The binder covered a surface of the DUF2533 domain-containing protein from Bacillus sp. V5-8f that was formed by helices and an adjoining loop, with aromatic and aliphatic patches lying among charged side chains. Every structure and binding outcome here was computed, and nothing was measured.

Target sequence: MSVHKDLIKHANKQHRTYKQFEALDEQRERYIDEAVSLCQQDKPFTTDKINEVTDKINLLATLRVVPSRKHVTPEMIKEYVNKFSSK

Starting binder, a 93-residue minibinder: SEEIEELIELVEEIIELFERGDREDAIRRLRRLYDEVKRVFGPSGNPLAEIIKSAAKRIKRLIEGPSSPFRSKNDEDFLIILRLILQLLESLQ

Predicted starting complex, target first:
Amino acid sequence: MSVHKDLIKHANKQHRTYKQFEALDEQRERYIDEAVSLCQQDKPFTTDKINEVTDKINLLATLRVVPSRKHVTPEMIKEYVNKFSSK
Amino acid sequence: SEEIEELIELVEEIIELFERGDREDAIRRLRRLYDEVKRVFGPSGNPLAEIIKSAAKRIKRLIEGPSSPFRSKNDEDFLIILRLILQLLESLQ
Repeated sequence: MSVHKDLIKHANKQHRTYKQFEALDEQRERYIDEAVSLCQQDKPFTTDKINEVTDKINLLATLRVVPSRKHVTPEMIKEYVNKFSSK
Repeated sequence: SEEIEELIELVEEIIELFERGDREDAIRRLRRLYDEVKRVFGPSGNPLAEIIKSAAKRIKRLIEGPSSPFRSKNDEDFLIILRLILQLLESLQ
């Protein structure tokens, strides 16, 4: 019984960490969508909010139970908009 | 149960496909995994089943989301979720 309790306890901890990552990753995706939208409209944009969240994700990723994320540059946003959006 | 054992085998197969570099086949099997998790755990409300269903739903969103150099669709995203699902399935045996 105690071995099963240890596995469940470990799984619950991983689940909480995974849920934290999931929320951060969703927030990161929303900030990316915002930057893409501004870029498509030829409006000023930054990737600062994206990368603040990316740093939080990468801190969680040191626990090796969630993936890491790359920082996003304004050039990456521009390249995405030019490649996958008609101008 | 037999259903859980079948899910374990499917997850292990998908992990092996990713490790071999058979990404396309792995993605096809991930779609089947989502459907099977919904079928097996859909009526269940216990905490482990809820975690398993949530993880499978994340896989589905990853598969259906747009592909881009700054959005997550790399193999590690899938493998981390698959390892969690495998651990939880094994705990139900």

Substitutions were always in the binder, and each variant was built on and compared with the incumbent, the best design so far.

## Variant 1: R58Q/Q93R

R58, in helix 3, lay against target Y18 and paired with D25, close to the like-charged R69. Loop residue Q93 had no lasting contact. The variant was disfavored by the calculation. No reliable pose emerged, so the cause remained unclear.

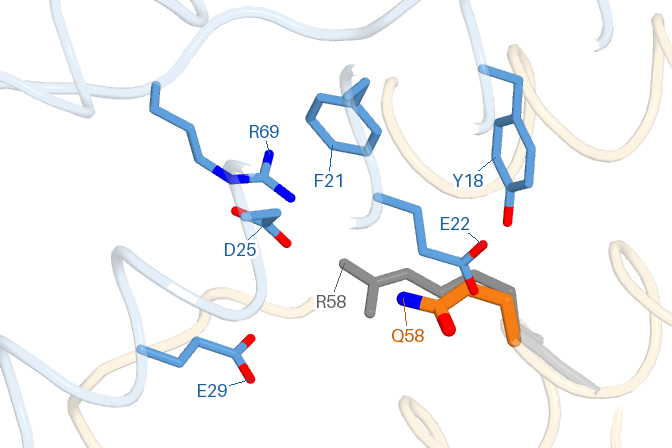
R58Q laid onto the incumbent's pose near target Y18, D25 and R69, with the old side chain gray, the new orange and target residues blue. In every panel, a dashed line is a polar contact in that particular model; the text goes by what most predictions agree on, which may be fewer bonds.

## Variant 2: I51L/I81K

I51, in helix 3, rested on target H15, and I81, in helix 4, on target Y18. The predicted effect was strongly negative, and the binder could not be placed with confidence. Putting lysine's charge in a hydrophobic contact may have cost more than exchanging isoleucine for its isomer.

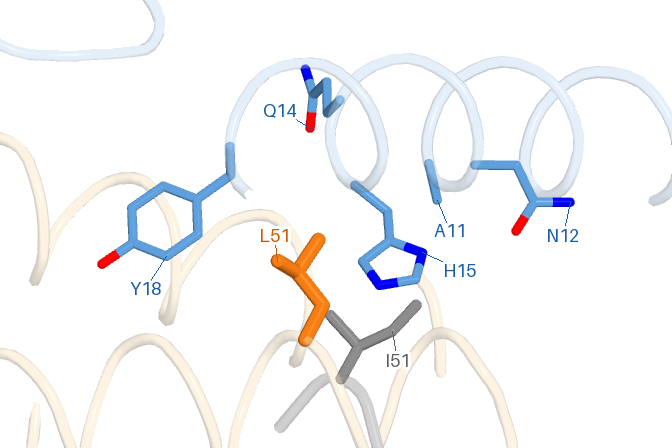
I51L near target Q14, H15 and Y18.

## Variant 3: R58N/R61N/F70V

R58 and R61 formed salt bridges with target D25 and E22, respectively. Loop residue F70 nestled among target I32, V72, M76, I77 and Y80, its backbone hydrogen-bonded to R28. By the model, this variant was less likely to bind. Its pose was uncertain, but valine plausibly underfilled the hydrophobic pocket.

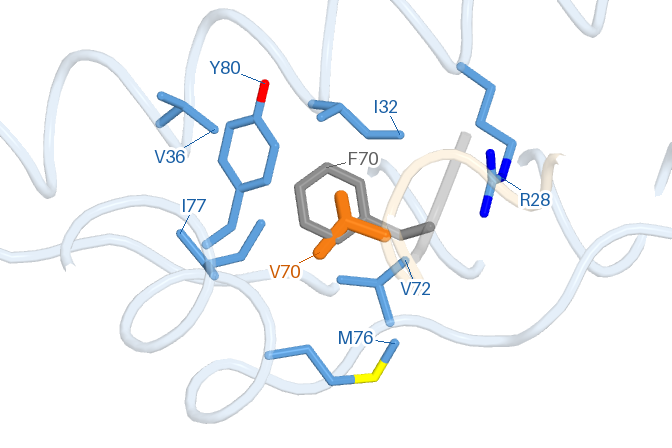
F70V among target I32, V72, M76, I77 and Y80.

## Variant 4: F70L/D77N

F70 occupied that pocket, while D77, in helix 4, touched target P67 and paired with R69. The result was inferior by the score, with no dependable pose. Leucine lacks the broad ring and asparagine the charge, and either loss could have mattered.

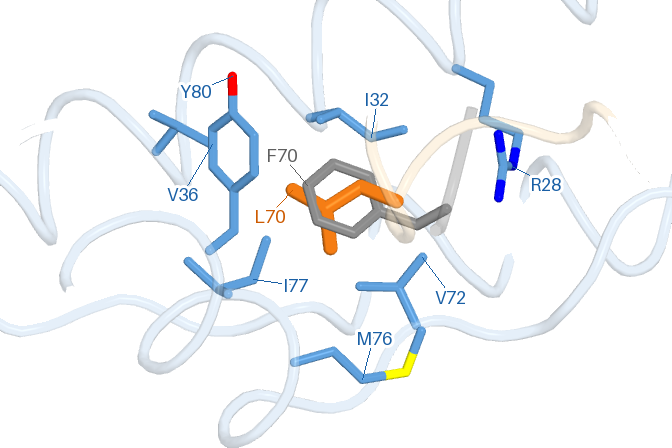
F70L among target I32, V72, M76, I77 and Y80.

## Variant 5: D77N/L84E/L88F

Along helix 4, D77 paired with target R69, L84 grazed Q14 and Y18, and L88 rested on A11. These substitutions were expected to reduce affinity. The pose was unresolved, though neutralizing D77 and placing a carboxylate near an aromatic ring were both possible costs.

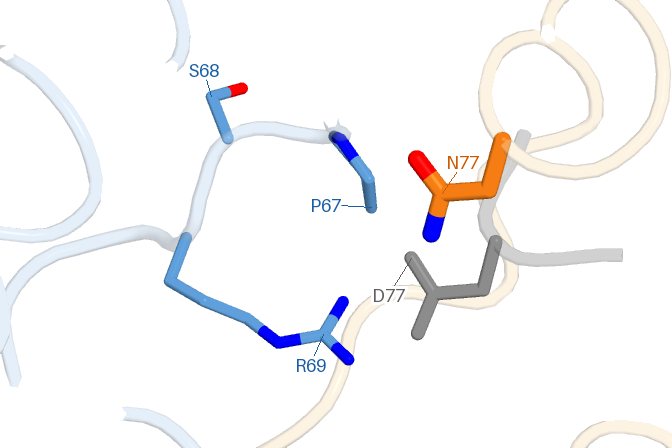
D77N beside target P67, S68 and R69.

## Variant 6: S54A/S67R

S54, in helix 3, brushed target K19 and E22, while loop residue S67 had no regular partner. The calculation favored the pair, which became the incumbent. A54 only grazed target H15 and R67 made no stable contact, so the interface did not explain the gain. Alanine's helix propensity may have helped.

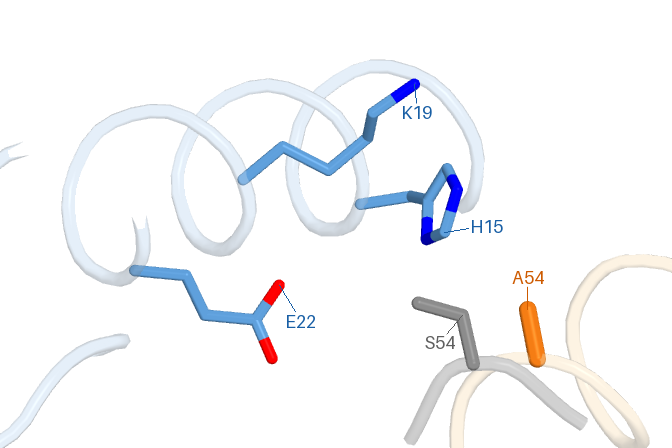
S54A near target H15, K19 and E22.

## Variant 7: R71Y/L84F/L88R

Loop residue R71 paired with target E29 but pressed against the like-charged R69. L84 touched target Q14, and L88 touched L7 and A11. The predicted effect was positive, and all three were kept.

In a shifted pose, Y71 hydrogen-bonded to target E29 and lay against R69, F84 met Y18, and R88 skimmed H15. Relieved repulsion and new aromatic packing were plausible reasons, although neither was isolated.

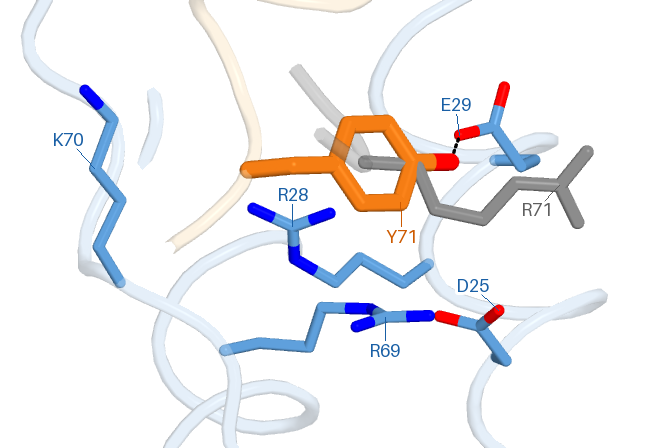
R71Y near target R28, E29 and R69.

## Variant 8: R67V/F70V/F84L/Q87H

R67 now formed salt bridges with target E29 and D33, touched I32 and hydrogen-bonded to Y80. F70 filled its pocket, binder F84 lay on target Y18, and Q87, in helix 4, grazed Q14. The score rated this variant inferior.

The pose moved, and V67 merely brushed target F84. V70 kept its backbone bond but lost target I32, V72 and I77. L84 touched target Q14, H15 and Y18, and H87 still grazed Q14. Lost salt bridges and an underfilled pocket probably outweighed the added contacts.

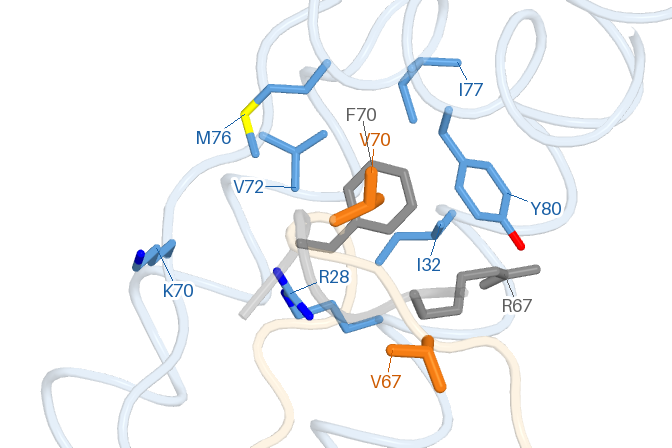
F70V and R67V near target R28, I32, M76 and Y80.

## Variant 9: R61K/I63V

In helix 3, R61 now paired with target E29, and I63 had no persistent contact. The model judged binding less likely. Neither new residue engaged the target, suggesting that arginine's longer reach and forked tip had sustained the salt bridge.

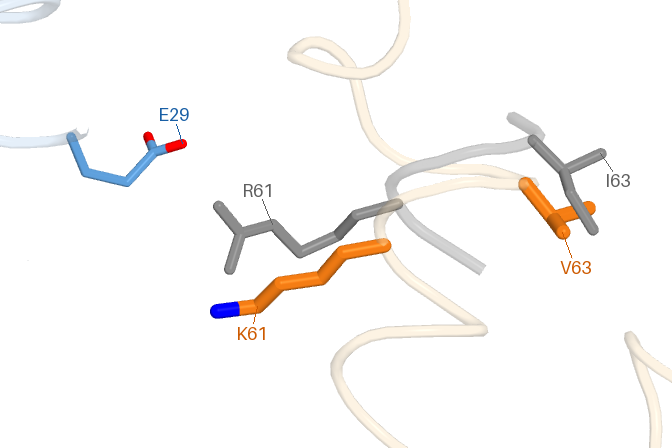
R61K and I63V with target E29.

## Variant 10: P47E/S91E

Neither P47, in helix 3, nor S91, in helix 4, held a contact with the target. The substitutions were expected to enhance affinity and were carried forward. E47 found no partner, but E91 hydrogen-bonded to target H15, perhaps because glutamate reaches farther than serine. Binder R61 also gained a salt bridge to target E26.

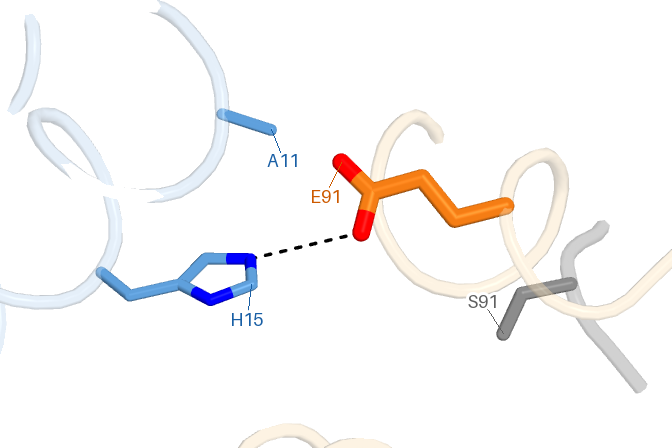
S91E near target A11 and H15.

## Variant 11: F41L/K73D

F41, in helix 2, and loop residue K73 both lacked regular target contacts. The calculation strongly disfavored the pair and gave no trustworthy pose. Interface contacts offered no explanation, but F41 may have supported the binder's own fold.

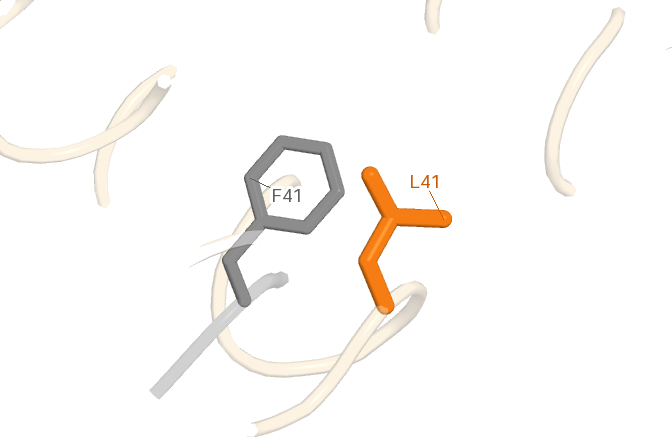
F41L laid onto the incumbent's pose, with no target residue close enough to draw.

## Variant 12: I51L/R58D/K73D

I51 touched target H15 and K19. R58 lay on target F21 and E22 and paired with D25 and E26, while K73 had no partner. This variant was superior by the score and became the incumbent.

L51 kept the same contacts and D73 made none. D58 sat near the like-charged target E22 and D25, and binder R61 lost its salt bridges, so the contacts left the gain unexplained. The tolerance of I51L and K73D here cast suspicion on their earlier companions, I81K and F41L.

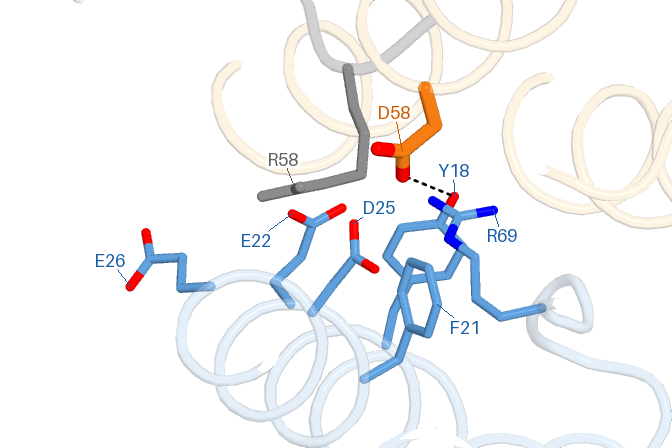
R58D near target F21, E22, D25 and R69.

## Variant 13: E76L/Q87F

In helix 4, E76 formed a salt bridge with target R64, and Q87 hydrogen-bonded to Q14. Affinity was expected to fall sharply. L76 scarcely reached target R64, and F87 lay on A11. Greasy side chains could not supply the polar bonds, a likely reason for the decline.

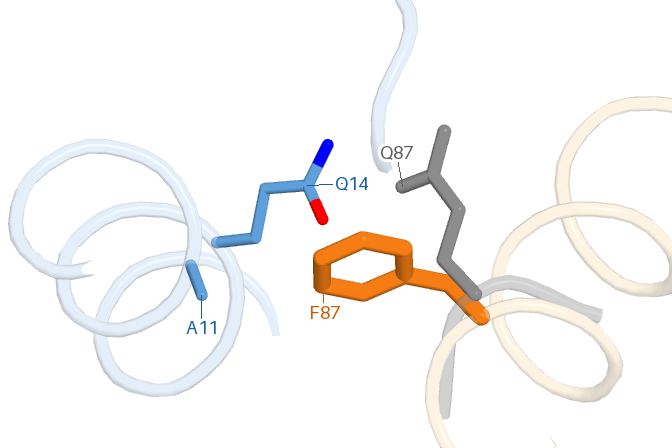
Q87F near target A11 and Q14.

## Variant 14: R67K/F84K

R67 paired with target E29 and D33 and also engaged I32 and Y80. Binder F84 covered target Q14, Y18 and V65. Binding was much less likely, by the model. K67 kept the salt bridges but lost target I32 and Y80, and K84 lost its contacts altogether. Charge alone apparently could not replace the packing of these larger side chains.

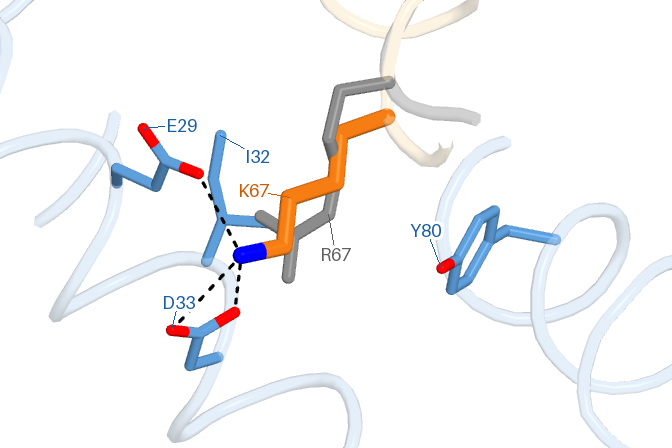
R67K near target E29, I32, D33 and Y80.

## Variant 15: A55S/R88Y

A55, in helix 3, sat against target Y18, and R88 hydrogen-bonded to Q14 and H15. The predicted effect was large and negative. S55 only skimmed target Y18, while Y88 lay on L7 without those hydrogen bonds. Both a more polar contact with the ring and the loss of arginine's bonds may have contributed.

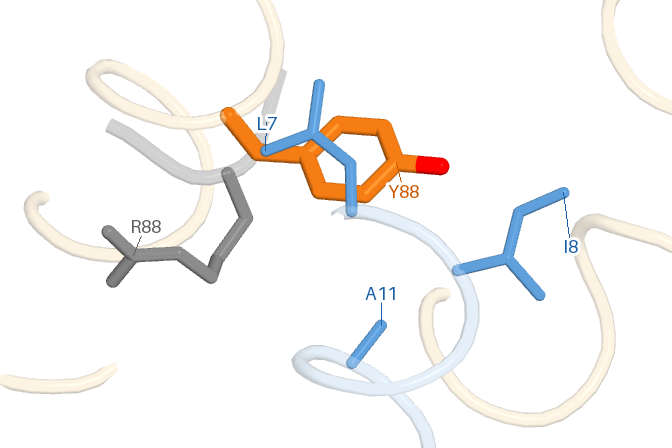
R88Y near target L7, I8 and A11, with the old binder laid onto the new pose.

## Variant 16: E5R/L48A/I81G/Q87N

E5, in helix 1, had no lasting contact. L48, in helix 3, touched target H15, I81 touched P67, and Q87 hydrogen-bonded to Q14. The calculation favored this variant, and all four were retained.

A48 and N87 only brushed their partners, and R5 and G81 had none. However, binder E47 gained a hydrogen bond to target H15, and L51 reached Y18. Smaller side chains may have let their neighbors settle closer, though no substitution could be credited alone.

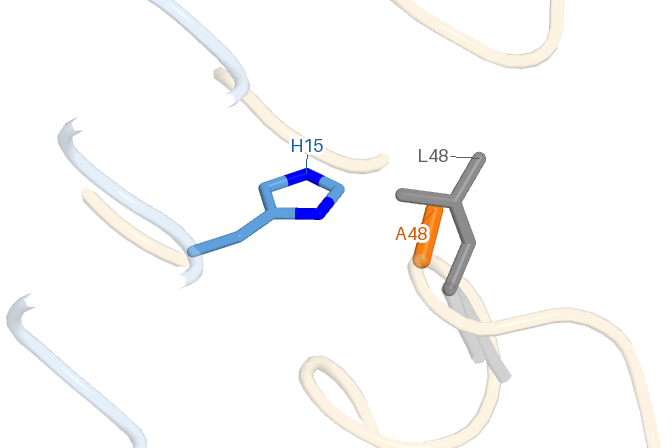
L48A beside target H15.

## What the target wanted

Variant 16 was the best design, far superior to the start by the score and with a confidently predicted interface.

Final binder: SEEIRELIELVEEIIELFERGDREDAIRRLRRLYDEVKRVFGPSGNEAAELIKAAAKDIKRLIEGPRSPFYSDNDEDFLIGLRFILNRLEELQ

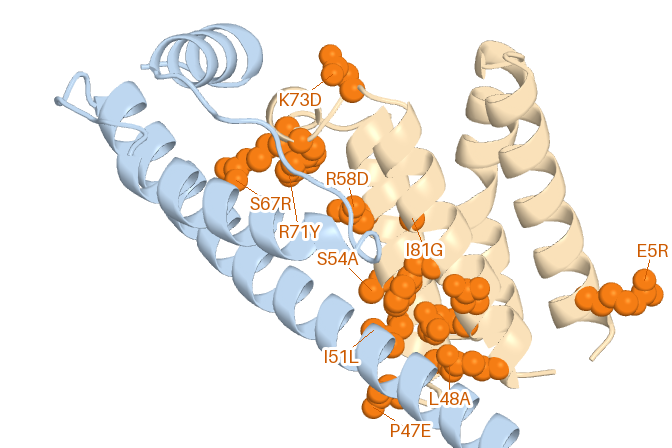
The final complex, with the target pale blue, the binder pale orange and side chains differing from the start as orange spheres.

The predictions favored phenylalanine at binder position 70, filling the pocket of target I32, V72, M76, I77 and Y80. Nearby, they favored arginines at 61 and 67 facing acidic target D25, E29 and D33, and a neutral Y71 between target E29 and R69. Nonpolar L51, A55 and F84 covered target Y18, while I80 lay along the target loop, where acidic E76 and D77 engaged R64 and S68. Long polar side chains at 47, 88 and 91 hydrogen-bonded to target H15. Position 58 did not require a positive charge, and 48 and 81 tolerated small residues.

Since substitutions always came in groups, the warnings were inferences. The predictions argued against shrinking F70, replacing R61 or R67 even with lysine, putting lysine at 81 or any charge at 84, and trading the polar side chains at 76, 87 and 88 for greasy or aromatic ones.